The target is the bacterial small ribosomal subunit protein uS15: MELDPVVTDSRKQQTIKEFQTKEGDSGSVEVQVALLTGRINQITEHLRTHPKDKHSQHGLLRLVGQRRRLLRYLGQEDVGRYRSLITRLGLRR

The starting design is a 77-residue minibinder: QDEEEEEDEEDEEEVIEEILEGVLDFLEKLARKIKDEEIREMLLELIKDVKEPPDVVTLEEVFTIYIILANIVKSNQ

A model of the two together, with the target as the first chain:
């Protein structure tokens, strides 16, 4: 499963199904972080070839901040879910 | 055995954190040169957040900050 630059509707649905905590939960922290990670990766690659794209620069910073905030809250609420999530996404250092 | 206290068993993680702190300091200096006020403030705020331990995704975010900064500086932003 690739979370490559263009997060299509089918990829979003796969990500939601993989990370949802229960059926129909498209807004869980895990789902939001997973969708953000895919989008962050896409924009990062885009900026390698389009460095002057200020819209993408603002979007990338916004998305990274959003993901960081969600991860911090998850780690404070349930460290087990946090550790599982970052492992599944390959976000550990 | 030797009744010596060894408190340096975490040197590698401490060294990694020290390196990341130095990199973040350098990135902060670059960010302050950004002319776009909104991007500059967002990036400085992110850098400040990443410097605060305990952190969640430090290495990935340091790379992201560096990529953004490199692109902006090269684009004369």
């Amino acid at each position: 499963m690739e979370l490559d630059p263009v997060v299509t509707d089918s990829r979003k649905q796969q990500t939601i199904k993989e990370f949802q905590t229960k059926e129909g939960d498209s807004g869980s922290v895990e789902v939001q972080v997973a969708l953000l990670t895919g989008r962050i990766n896409q924009i990062t690659e885009h900026l390698r070839t389009h460095p002057k794209d200020k819209h993408s620069q603002h979007g990338l910073l916004r998305l990274v901040g959003q993901r960081r905030r969600l991860l911090r809250y998850l780690g404070q609420e349930d460290v087990g879910r946090y550790r599982s999530l970052i492992t599944r996404l390959g976000l550990r250092r | 055995q030797d009744e010596e206290e060894e408190e340096d068993e975490e040197d590698e993680e401490e060294v990694i954190e020290e390196i990341l702190e130095g990199v973040l300091d350098f990135l902060e200096k670059l960010a302050r040169k950004i002319k776009d006020e909104e991007i500059r403030e967002m990036l400085l705020e992110l850098i400040k957040d990443v410097k605060e331990p305990p952190d969640v995704v430090t290495l990935e975010e340091v790379f992201t900050i560096y990529i953004i900064l490199a692109n902006i500086v090269k684009s004369n932003q």

The site is mostly helical. Target L60, L61 and V64 form a hydrophobic patch, flanked by Q57 and H58 and by arginines including R68 and R72. Target Y82 and the tail from L91 to R93 extend the site one way, and the P51–K52 loop the other. The binder meets it mainly with helices 2 and 3 and the loop between them.

Nothing here is measured: structures and binding outcomes alike are computational predictions. Each round tests one binder substitution against the template, the best design so far.

## Round 1: L43A

Does L43A tend to improve or spoil binding? It is predicted to improve it, and becomes the template. In helix 2, binder L43 rests against target L61, while alanine only grazes it. Less contact is favored here, perhaps because a small side chain lets the helix settle more comfortably over the hydrophobic patch.

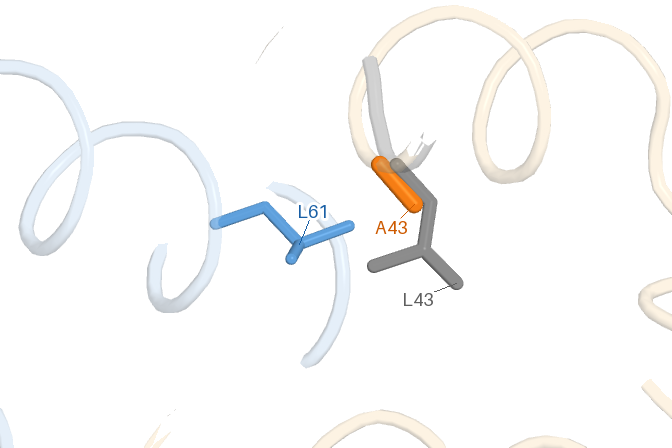
L43A beside target L61, with the old side chain gray, the new one orange and target residues blue. These views use one predicted model apiece and draw its polar contacts as dashes; the description keeps to bonds found in a majority of the models.

## Round 2: L59E

How does L59E alter recognition of the target? Predicted recognition is about unchanged, so the template stays. Binder L59, in helix 3, makes a backbone-to-backbone hydrogen bond with target R92. Glutamate only brushes that residue and forms no salt bridge, despite the arginines nearby.

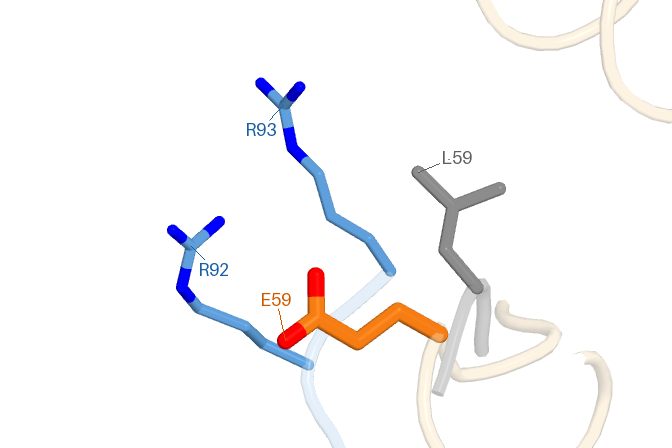
L59E with target R92 and R93.

## Round 3: V56Y

Would V56Y make binding worse or better? Better, by prediction, and it joins L43A in the template. Binder V56, in the loop between helices 2 and 3, leans on target Y82. Tyrosine keeps that contact, reaches target G75 and Q76, and hydrogen-bonds to the G75 backbone, while its own backbone bonds to target R68 and Y82. The larger side chain probably fills surface that valine leaves uncovered.

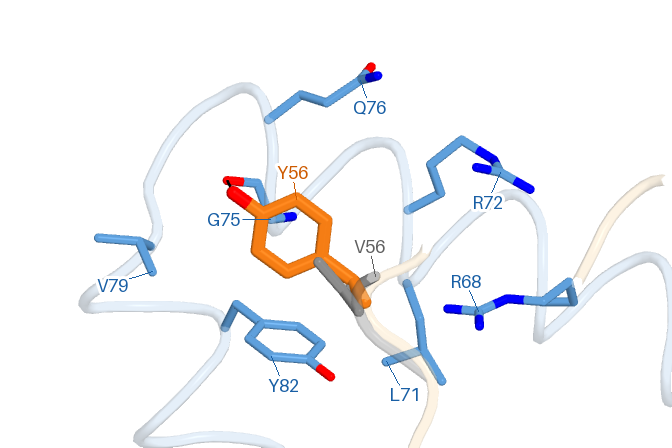
V56Y with target R68, L71, R72, G75, Q76, V79 and Y82.

## Round 4: L59E

Does L59E bind less well than the template, now that Y56 is present? Yes, far less well in the prediction. Here binder L59 lies against target R93 as well as bonding to the R92 backbone. With glutamate, the binder cannot be placed reliably. The substitution is neutral in round 2, so the Y56 template may depend more on this leucine.

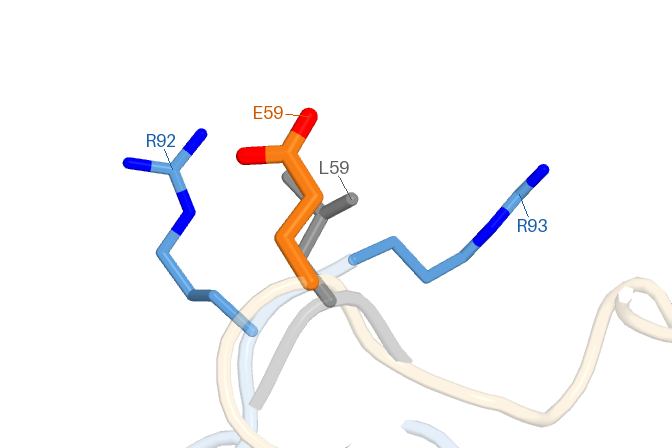
L59E with target R92 and R93.

## Round 5: E60L

Would E60L be preferred over the template? No, the template is predicted to bind better. Binder E60, in helix 3, sits against target L91. Leucine might seem a natural partner for another leucine, but it loses that contact and only skims target G90. Glutamate may better suit these positively charged surroundings.

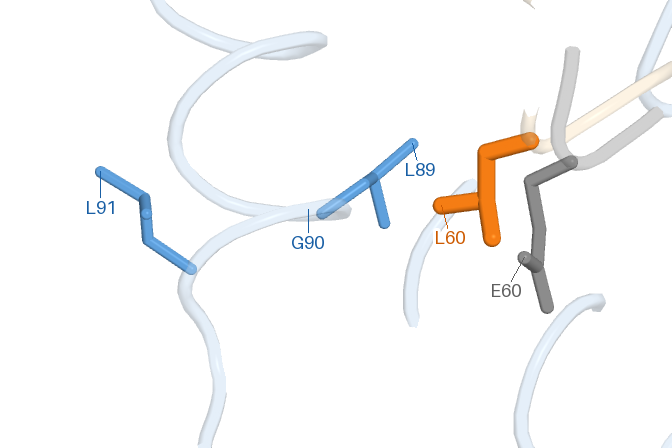
E60L with target L89, G90 and L91.

## Round 6: A43V

Does A43V tend to help or harm binding? It is predicted to harm it greatly. Valine restores close contact with target L61, and the backbone of binder D49 gains a hydrogen bond to target R68. However, binder E38 and M42 lose target H58, and binder I39 loses target Q57. The added bulk seems to displace the start of helix 2.

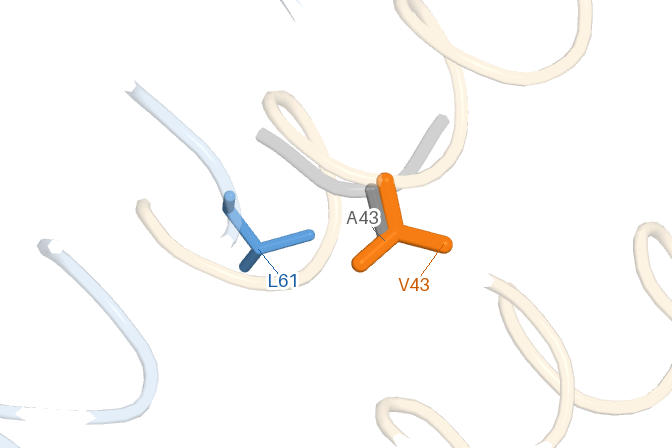
A43V beside target L61.

## Round 7: A43Y

What does A43Y do to recognition? Predicted recognition worsens sharply. Where binder A43 just reaches target L61, tyrosine leaves the model without a dependable binding arrangement. Alanine now outperforms leucine, valine and tyrosine, which suggests there is little room here.

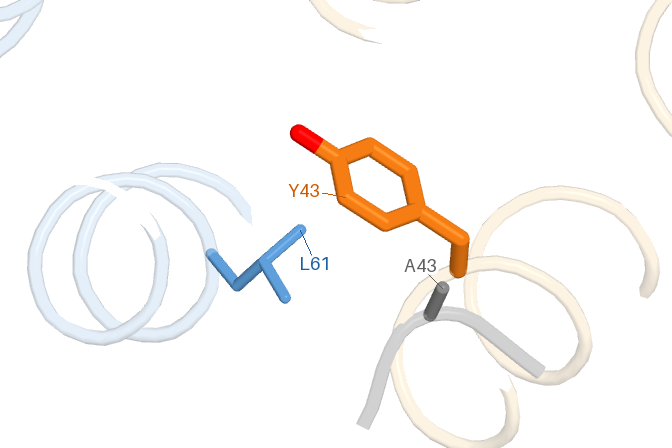
A43Y beside target L61.

## Round 8: L24A

Would L24A leave the binder better or worse at binding? Worse, in the model. Binder position 24, in helix 1, has no lasting target contact with either side chain, yet the interface shifts. Binder L46 gains contacts with target L61 and R68, and binder D49 trades its backbone bond to target R72 for a salt bridge with R68. Binder V50 and Y56 lose their hold on R68. The leucine may support the fold that positions these residues.

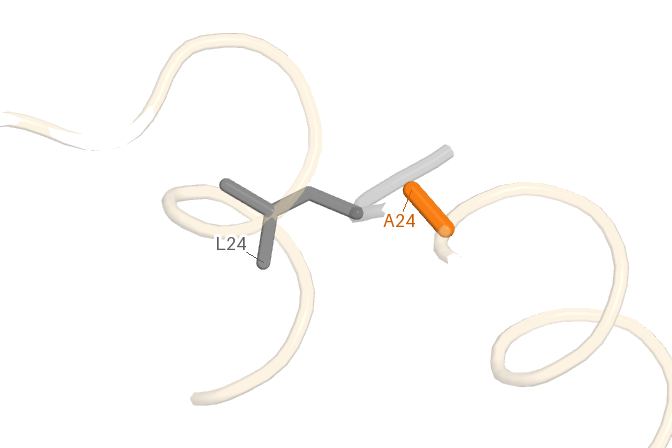
L24A, with no target residue close enough to be drawn.

## Round 9: Y56W

Is Y56W a weaker binder than the template? No, it is predicted to bind about as well, and Y56 stays. Tryptophan keeps the backbone bonds to target R68 and Y82 and still covers G75 and Y82. It exchanges the G75 hydrogen bond and Q76 contact for contacts with target R72 and V79. A large aromatic ring seems to matter more than the tyrosine hydroxyl.

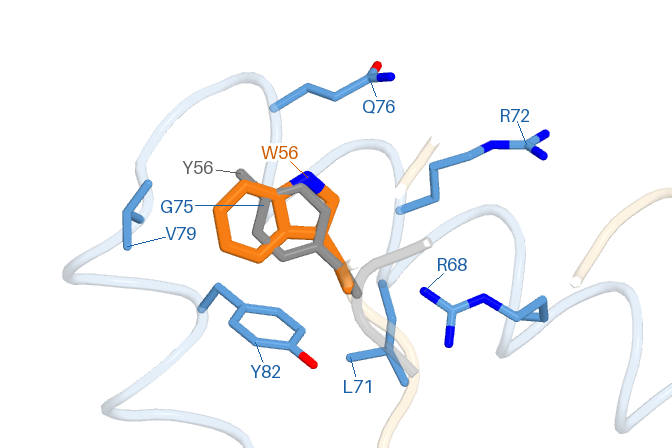
Y56W with target R68, L71, R72, G75, Q76, V79 and Y82.

## Round 10: V57D

Would V57D be chosen over the template? No, its predicted binding is worse. Binder V57, in the loop, lightly touches target R68, Y82 and R93. Aspartate settles against Y82, while binder E60 and E61 gain contacts with target R92 and R68, respectively. But binder Y56 loses both backbone bonds, and binder T58 leaves target L91. The substitution appears to rearrange the loop unfavorably.

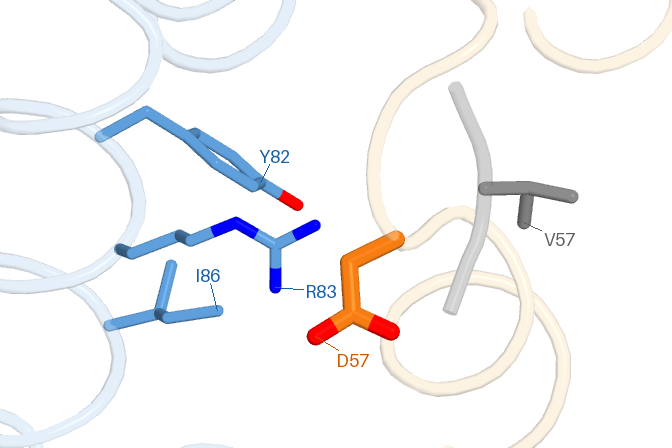
V57D with target Y82, R83 and I86, the old binder laid onto the new pose.

## Round 11: E61G

Does E61G tend to strengthen or weaken binding? It is predicted to weaken it. Binder E61, in helix 3, forms a salt bridge with target R68 and lies against target L71. Glycine does neither. Binder Y56 also loses its backbone bond to R68, while binder T58 and L59 let go of target L91 and R92. Losing the charge pair and loosening the helix could both contribute.

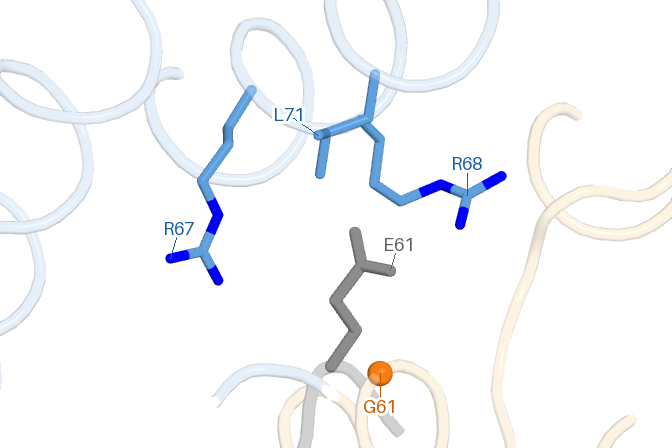
E61G with target R67, R68 and L71.

## Round 12: D49F

How does D49F affect recognition? Predicted recognition becomes much worse. Binder D49, in helix 2, holds target R72 through a salt bridge and a backbone hydrogen bond. With phenylalanine, no trustworthy pose emerges. A bulky, uncharged ring is probably a poor replacement for an acid among these arginines.

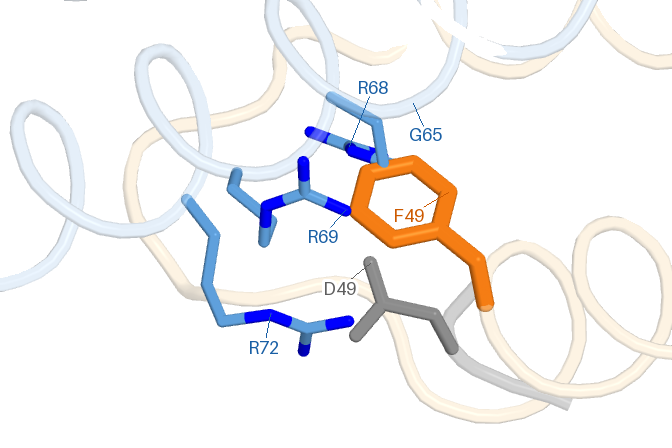
D49F with target G65, R68, R69 and R72, the variant laid onto the earlier design's pose.

## Round 13: I39L

Would I39L make binding worse or better? Better, by prediction, and it enters the template alongside L43A and V56Y. Binder I39, early in helix 2, contacts target Q57 and H58. Leucine keeps both and adds target K54, plausibly because branching farther from the backbone extends its reach. The gain comes even though binder E38 loses its hydrogen bond to H58 and binder T58 loses target R92.

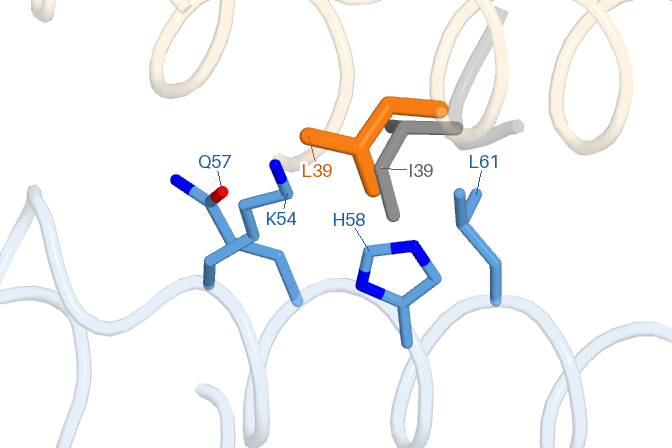
I39L with target K54, Q57, H58 and L61.

## Round 14: Q77W

Does Q77W bind less well than the template? Yes, it is predicted to. Binder Q77, the C-terminal residue, hydrogen-bonds to the backbone of target K52, whereas tryptophan finds no stable partner. Binder E38 regains its bond to target H58, but binder L39 loses target K54. The glutamine amide probably helps secure this edge of the interface.

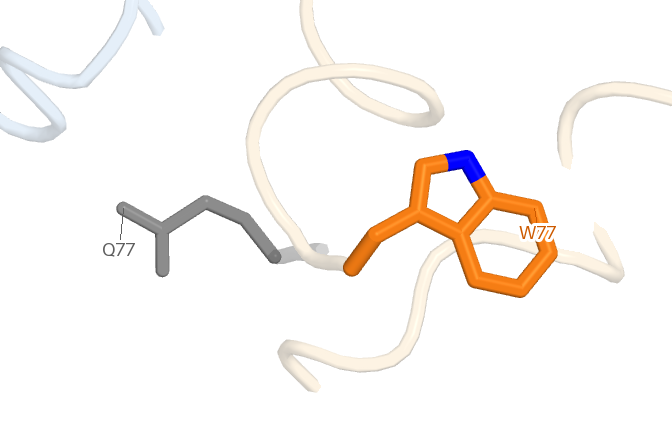
Q77W, with the old binder laid onto the new pose and no target residue close enough to be drawn.

## Round 15: V57Q

Would V57Q be preferred for engaging the target? No, the prediction favors the template. Like valine, glutamine only brushes target R68 and Y82. It no longer reaches target R93, and binder E61 loses target L71. These small changes explain little, but both polar replacements fare worse than valine, which may help shape the loop.

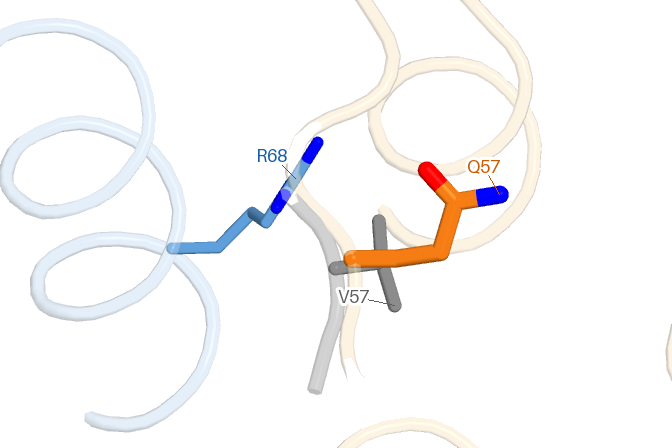
V57Q beside target R68.

## Round 16: T58I

Does T58I tend to improve or spoil binding? It is predicted to spoil it. Binder T58, just before helix 3, rests on target L91. Isoleucine keeps this and adds target Y82, and binder S75 gains a bond to the target P51 backbone. However, binder P53 loses target R72 and binder E61 loses target L71. Threonine often caps a helix, a role isoleucine could not fill.

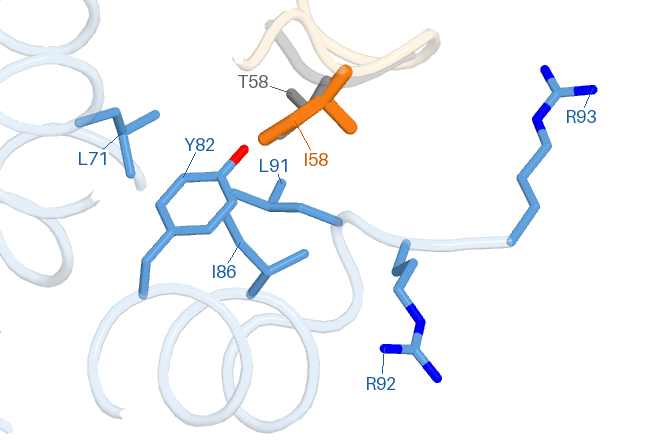
T58I with target L71, Y82, I86, L91, R92 and R93.

## Round 17: D55Q

How does D55Q change recognition? Predicted recognition is essentially unchanged, so D55 stays. The backbone of this binder loop residue hydrogen-bonds to target R68, whereas glutamine makes only glancing contact with target R68, R72 and Q76. Binder L39 also loses target K54, and binder P53 loses R72. The contacts do not explain why these losses are tolerated.

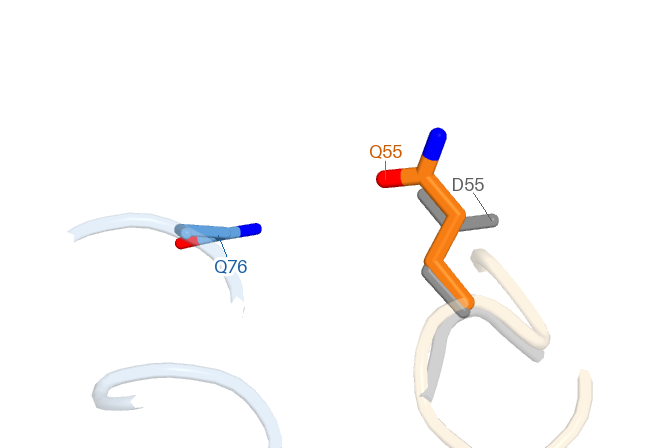
D55Q beside target Q76.

## The resulting design

The best design carries I39L, L43A and V56Y. It is predicted to bind far better than the starting design, and its interface is modelled with confidence.

Its sequence is: QDEEEEEDEEDEEEVIEEILEGVLDFLEKLARKIKDEELREMALELIKDVKEPPDYVTLEEVFTIYIILANIVKSNQ

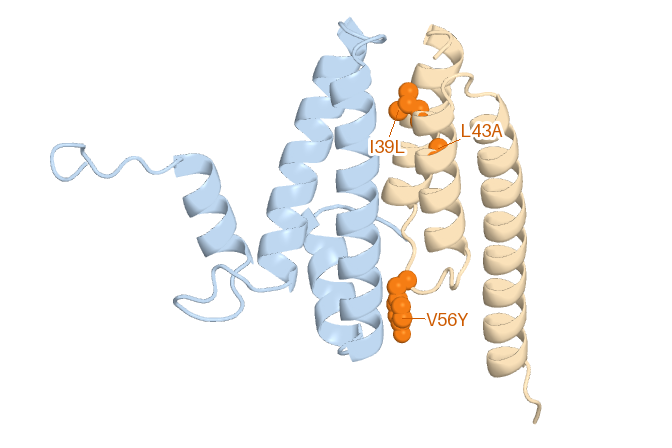
The whole final complex, with the target pale blue, the binder pale orange and side chains that differ from the start as orange spheres.

## What this target wants

Over the target's hydrophobic patch, the predictions favor a close fit without crowding. Binder M42, L46, I65 and I68 cover target L60, L61 and V64, though none is varied here. Binder position 43 does best as alanine, and position 39 prefers leucine to isoleucine beside target K54, Q57 and H58.

At the target's arginines, the predictions favor keeping binder D49 opposite R72 and binder E61 opposite R68. Binder E60, which pairs with target R67 in the final model, also does better than leucine.

In the binder's loop, they favor tyrosine or tryptophan at 56, against target G75 and Y82, followed by V57, T58 and the L59 of helix 3. Position 55 tolerates glutamine. Binder Q77 is worth keeping for its bond to the target K52 backbone, as is L24, although it lies away from the target.

The predictions disfavor bulk at binder position 43, polar replacements at 57, removal of the salt-bridging acids, and glutamate at 59 once Y56 is present. They also caution against adding hydrophobic contact for its own sake, since a local gain can come with losses elsewhere in the interface.